The target is an HTH arsR-type domain-containing protein from Azospirillaceae.

Target sequence: MSFEFKQFHTDQASALLRAMGNPQRLRILLLLAERERSVIELESLVGLSQSAVSQHLARLRQANLVRFRRDGQMTFYALDGAEVQSILVTLHLLYGGDRAPNTPAVKLDEPATSGRAEADQ

Starting nanobody, numbered sequentially along its chain: EVQLQESGGGLVQAGGSLRLSCAASGSISSYYIMGWYRQAPGKQREVVAVINSNGISKYVDSVKGRFTISRDNAKNTVYLQMNSLKPEDTAVYYCNVHRSLISGVSEWGKGTLVTVSS

All structures and changes in binding here come from computation, not experiment.

Problem: Binder I56, in CDR2, rests against target Q85, S86 and V89. What does I56F do?

Solution: Predicted affinity falls, and the starting design remains the current lead. No reliable pose emerges; the larger ring may fit poorly in this setting.

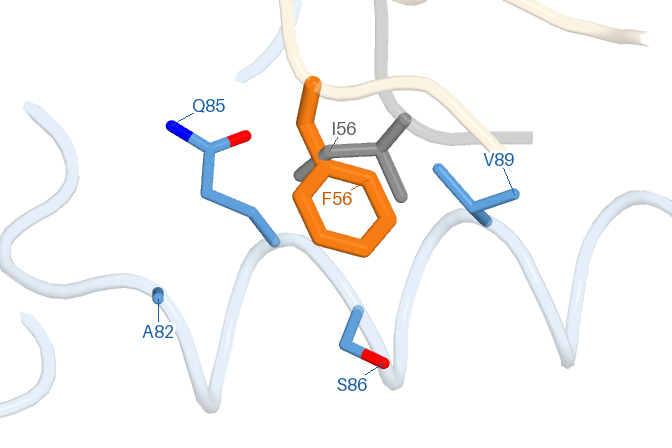
I56F near target A82, Q85, S86 and V89, with the old side chain gray, the new one orange and the target blue. Throughout, dashed lines are the polar contacts of just the one model drawn; only those that persist from model to model count as bonds in the text.

Problem: Binder N54 (CDR2) hydrogen-bonds to target Q85, while binder R99 (CDR3) grazes target E34. How does N54F with R99D fare?

Solution: Computed binding goes down, so neither is kept. The pose is uncertain. Losing the amide or placing an acid near target E34 could be responsible.

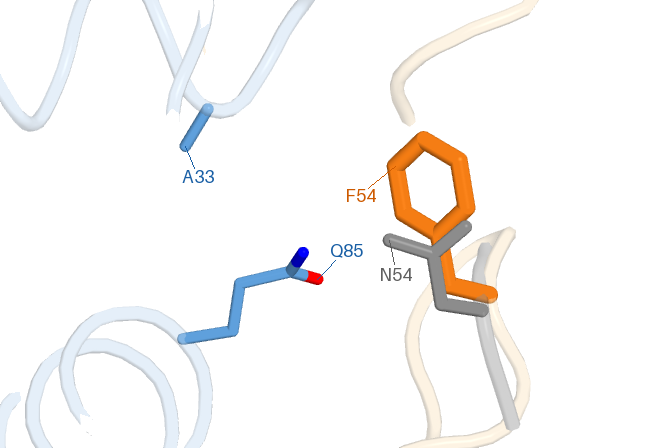
N54F laid onto the earlier pose, with target A33 and Q85.

Problem: Binder K58, in CDR2, hydrogen-bonds to target S86 and lies against S86 and V89. What follows from K58D?

Solution: Predicted affinity rises, and this variant becomes the current lead. The binder shifts, with its D58 hydrogen-bonding to target T90 and touching L93. The short carboxylate probably suits the threonine hydroxyl farther along this helix.

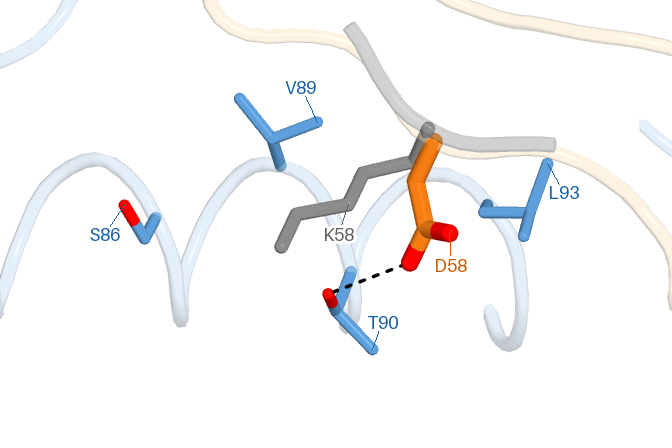
K58D with target S86, V89, T90 and L93.

Problem: Binder D58 hydrogen-bonds to target T90, and binder S100 (CDR3) to target E34. What happens with D58E and S100R?

Solution: Computed binding goes down sharply, and both are dropped. There is no dependable pose. Each substitution lengthens a hydrogen-bonding side chain, so either might spoil the spacing.

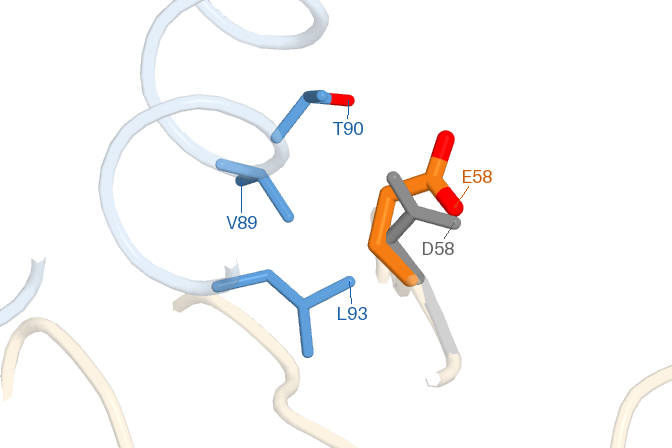
D58E overlaid on the earlier pose, beside target V89, T90 and L93.

Problem: Binder Y32 (CDR1) lies against target A33 and E34, and binder S100 hydrogen-bonds to that glutamate. What about Y32P with S100V?

Solution: Predicted affinity holds about level, and the current lead stays. In a shifted pose, binder P32 touches target E34 while binder V100 only brushes it. The serine's hydrogen bond appears dispensable.

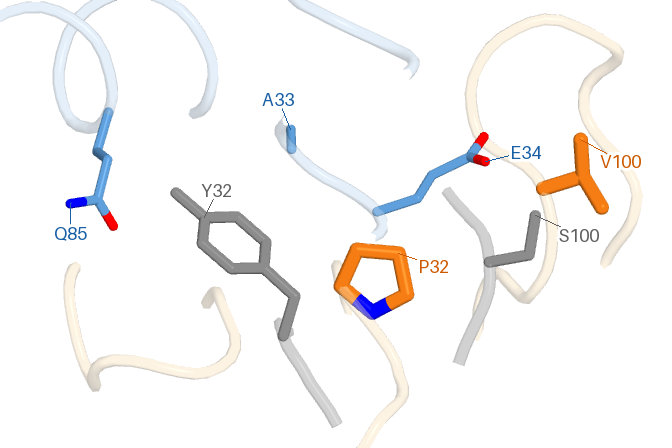
Y32P and S100V with target A33, E34 and Q85.

Problem: Binder D58 contacts target T90 and L93, whereas binder R99 hardly reaches target E34. How does D58E with R99L compare?

Solution: Computed binding is about unchanged, and neither is adopted. The pose moves, putting binder E58 against target V89, with binder L99 still marginal. A hydrogen bond forms between binder H98 and target H92 as binder S100 loses its bond to target E34. Gains and losses may cancel.

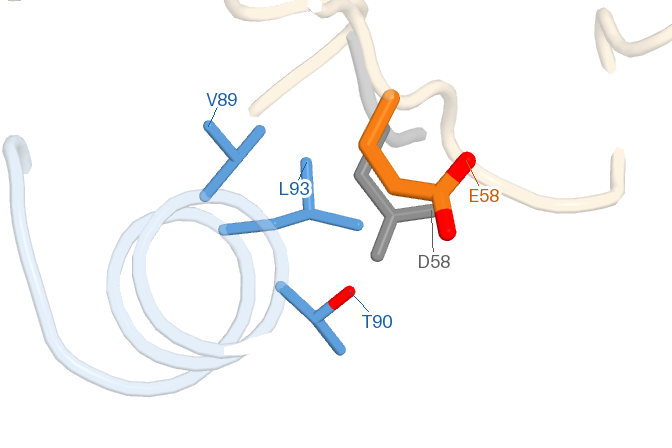
D58E beside target V89, T90 and L93.

Problem: The ring of binder Y32 sits against target A33 and E34. What does Y32F, which removes its hydroxyl, do?

Solution: Predicted affinity stays much the same, so tyrosine remains. Despite a pose shift, phenylalanine touches the same residues, suggesting that the hydroxyl adds little.

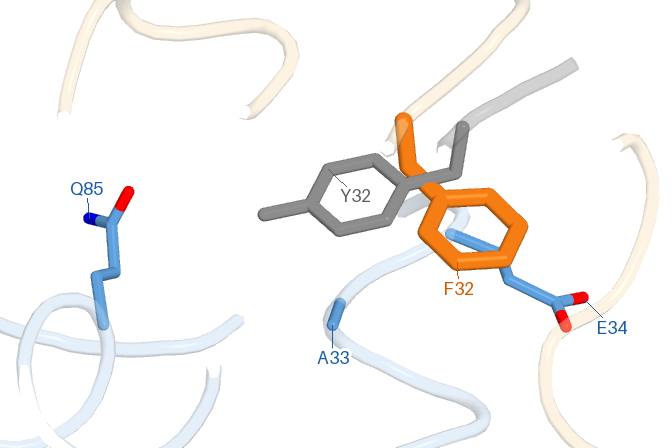
Y32F with target A33, E34 and Q85.

Problem: Binder N52 (CDR2) hydrogen-bonds to target Q85 and touches V89; binder D58 bonds to target T90. What comes of N52T with D58E?

Solution: Predicted affinity falls steeply, and the variant, which lacks a trustworthy pose, is discarded. D58E is tolerated alongside R99L, which casts suspicion on N52T without isolating it.

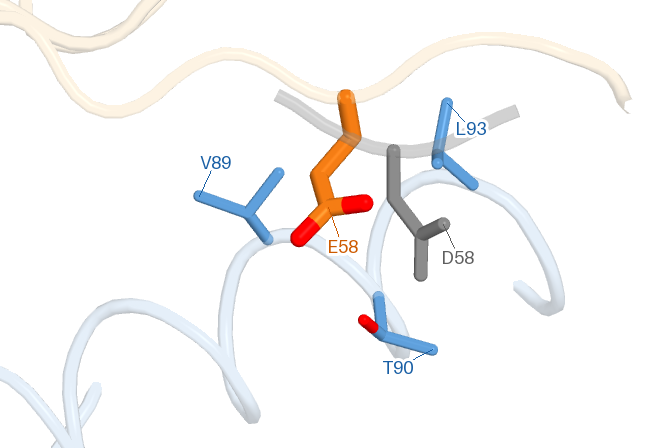
D58E near target V89, T90 and L93.

Problem: Binder N54 hydrogen-bonds to target Q85, and binder R99 skims target E34. What is the effect of N54T with R99P?

Solution: Computed binding stays about level, leaving the current lead in place. After a shift, binder T54 only grazes target Q85, and binder P99 has no lasting contact. Binder S100 loses its bond to target E34, and binder I102 leaves target L30. These contacts seem individually unnecessary.

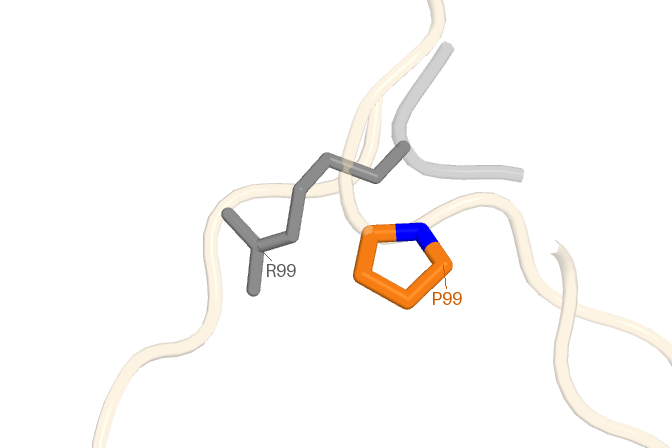
R99P, with the old binder laid onto the new pose and no target residue close enough to draw.

Problem: Binder Y32 touches target A33 and E34, and binder D58 meets target T90 and L93. How does Y32I with D58L fare?

Solution: Computed binding goes far down; neither is retained, and the pose is unresolved. Leucine cannot hydrogen-bond to target T90 through its side chain, but the branched isoleucine could also be at fault.

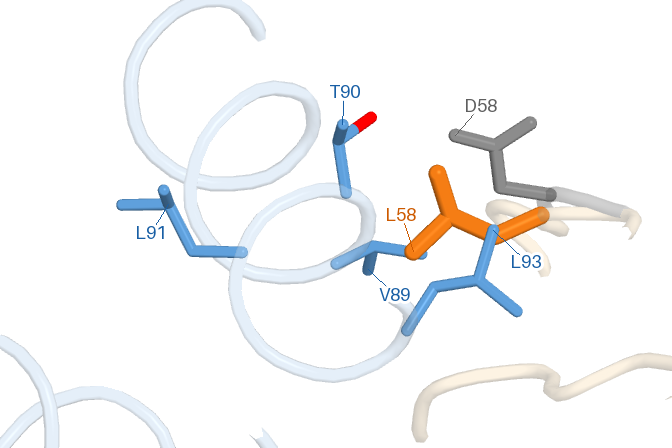
D58L laid onto the earlier pose, with target V89, T90, L91 and L93.

Problem: Binder I33, in CDR1, leans on target H92. What does I33T change?

Solution: Predicted affinity falls, so isoleucine stays. In the shifted pose, threonine still touches target H92 and even hydrogen-bonds to it. The bond apparently does not repay the loss of nonpolar surface.

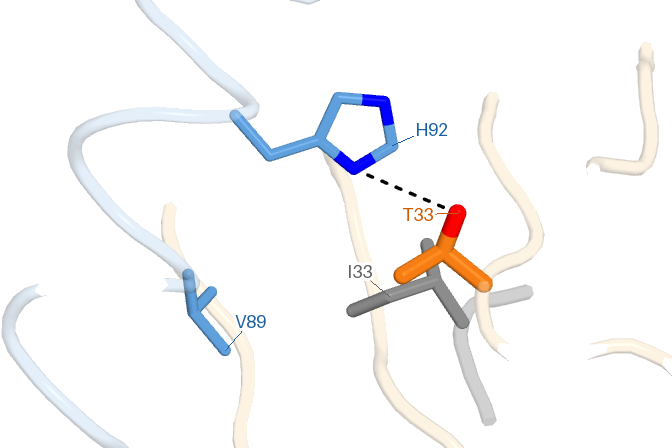
I33T with target V89 and H92.

Problem: Binder N54 bonds to target Q85, and binder I56 covers target Q85, S86 and V89. What if N54S and I56V shorten both?

Solution: Computed binding goes down, and the pair is set aside. No clear pose forms. Smaller side chains may cover the helix less well, though their separate effects are unknown.

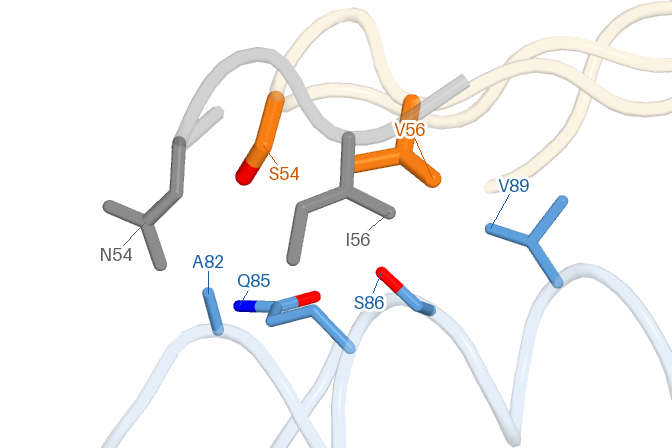
I56V and N54S with target A82, Q85, S86 and V89.

Problem: Binder N52 hydrogen-bonds to target Q85 and rests on V89. What does N52T do alone?

Solution: Predicted affinity falls a long way, with no reliable pose, and asparagine stays. This substitution could account for the earlier loss alongside D58E. Threonine probably lacks the amide's reach and geometry.

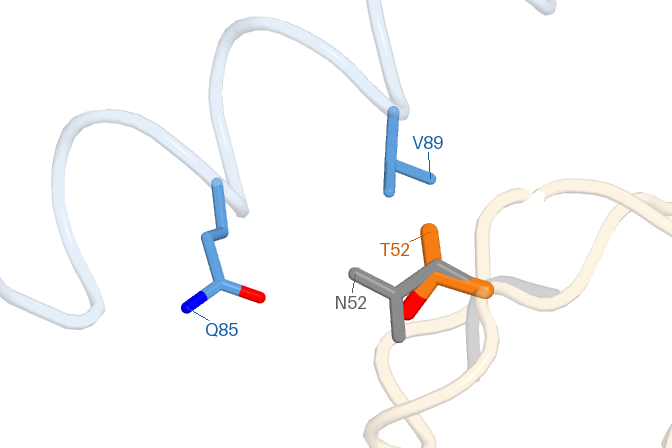
N52T overlaid on the earlier pose, beside target Q85 and V89.

Problem: Binder N52 and D58 hydrogen-bond to target Q85 and T90, respectively. What follows from N52K with D58S?

Solution: Computed binding goes down heavily, and the current lead stands. The variant cannot be placed with confidence. Lysine may be too long or serine too short to preserve those bonds.

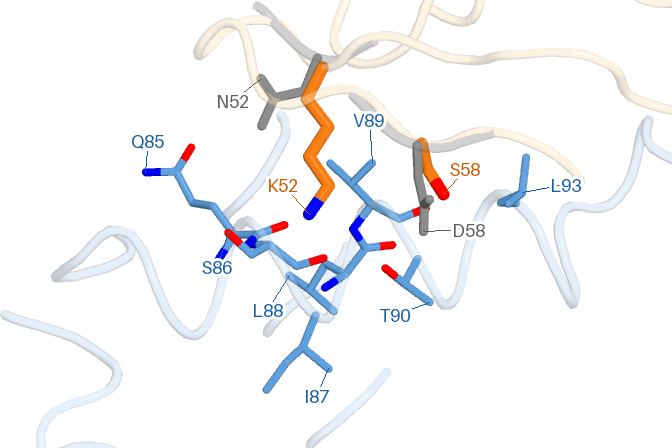
N52K and D58S laid onto the earlier pose, along target Q85 to T90 and L93.

Problem: Binder Y32 lies against target A33 and the acidic E34. How does Y32K fare?

Solution: Predicted affinity falls sharply, and lysine is rejected. No dependable pose explains why. Since phenylalanine is tolerated, as is proline alongside S100V, this spot may prefer a ring's surface to a flexible charge.

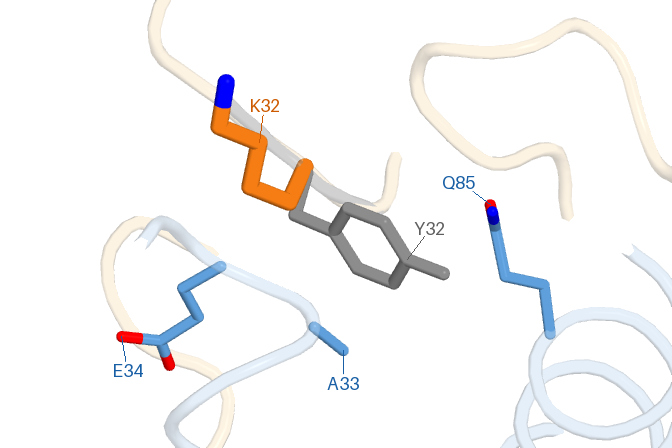
Y32K overlaid on the earlier pose, with target A33, E34 and Q85.

Problem: Binder Y32 touches target A33 and E34, while binder I56 touches target Q85, S86 and V89. What happens with Y32F and I56F?

Solution: Computed binding goes up, and both enter the current lead. Binder F32 keeps its contacts as the pose shifts. Binder F56 now lies on target A82, Q85 and S86, and binder N54 settles against Q85 too. Binder S100 loses its bond to target E34, and binder I102 leaves target L30.

Alone, Y32F is neutral and I56F lowers the starting design's predicted affinity. The ring at 56 therefore seems to depend on context, perhaps binder D58, F32 or both.

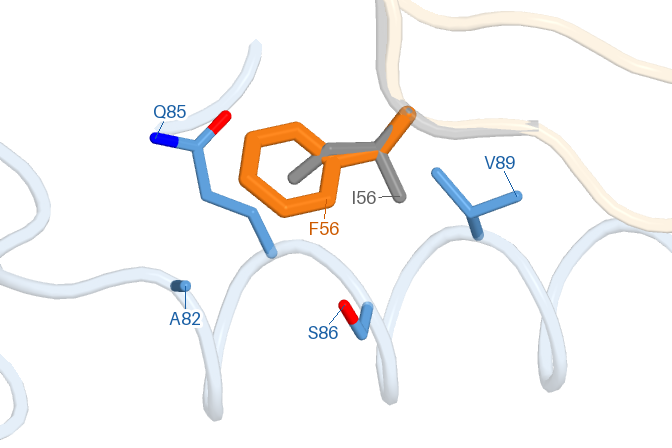
I56F, with the old binder laid onto the new pose, near target A82, Q85, S86 and V89.

Problem: Binder D58 hydrogen-bonds to target T90, and binder S106 (CDR3) to target loop residue D98. What about D58T with S106Y?

Solution: Predicted affinity falls greatly, so neither is carried forward. The pose is uncertain; the missing carboxylate or the bulky tyrosine might be to blame.

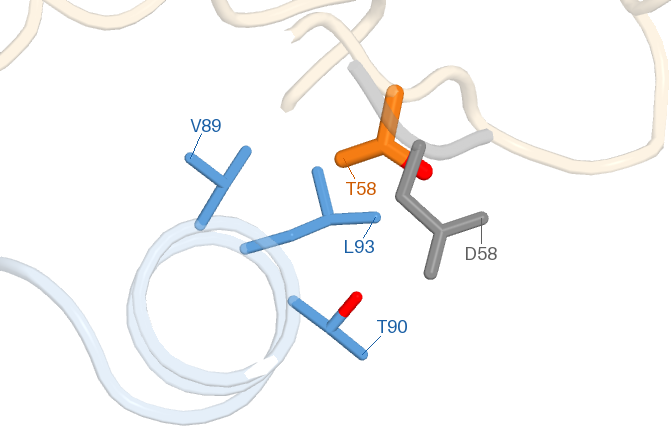
D58T with target V89, T90 and L93.

Problem: Binder L101 (CDR3) touches target L30, and its backbone hydrogen-bonds to target E34. Binder S106 bonds to target D98. What do L101Y and S106Q do?

Solution: Predicted affinity rises, making this variant the current lead. The pose shifts, and binder Y101 keeps the backbone bond, lies against target L30, E34 and H92, and hydrogen-bonds to that histidine. Binder Q106 only brushes target G97 and D98. The tyrosine's ring and hydroxyl offer a plausible explanation, but neither substitution is tested alone.

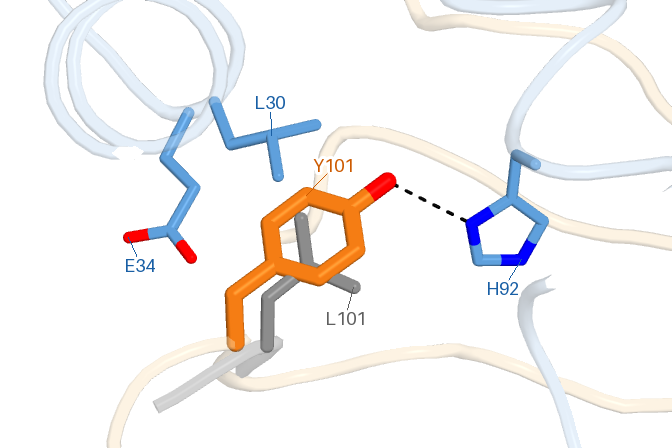
L101Y with target L30, E34 and H92.

The best design overall carries Y32F, I56F, K58D, L101Y and S106Q. Its predicted affinity is far above that of the start, and its interface is modelled with confidence.

Final sequence: EVQLQESGGGLVQAGGSLRLSCAASGSISSYFIMGWYRQAPGKQREVVAVINSNGFSDYVDSVKGRFTISRDNAKNTVYLQMNSLKPEDTAVYYCNVHRSYISGVQEWGKGTLVTVSS

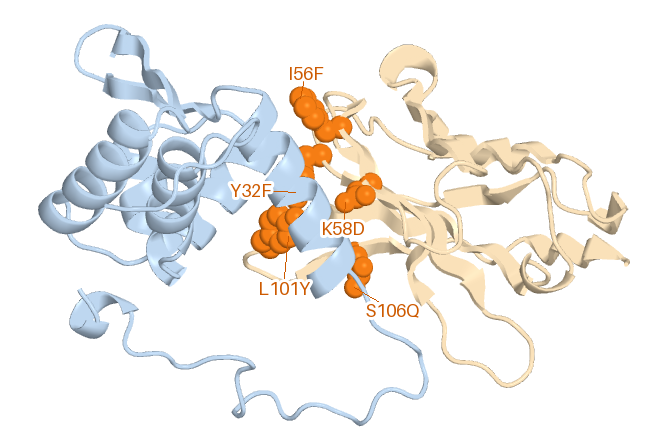
The final complex, with the target pale blue, the binder pale orange and the substituted side chains as orange spheres.

The predictions favor a binder that grips the target helix from A82 to L93 with short polar side chains amid nonpolar ones. Binder N52 supplies an amide to target Q85, and binder D58 a carboxylate to target T90. Binder I33 offers nonpolar surface to target H92, and binder V47 and V50 cover target L93. Phenylalanine suits binder position 56 in the company of F32 and D58. Against target L30 to E34, the favored binder has an aromatic ring at 32 and, tested only with Q106, a tyrosine at 101 that also reaches target H92.

In the binder, the predictions argue against threonine at 33 or 52 and lysine at 32. Replacing its D58 looks risky, although that evidence comes only from paired substitutions. A new hydrogen bond or a nearby opposite charge does not by itself ensure higher predicted affinity.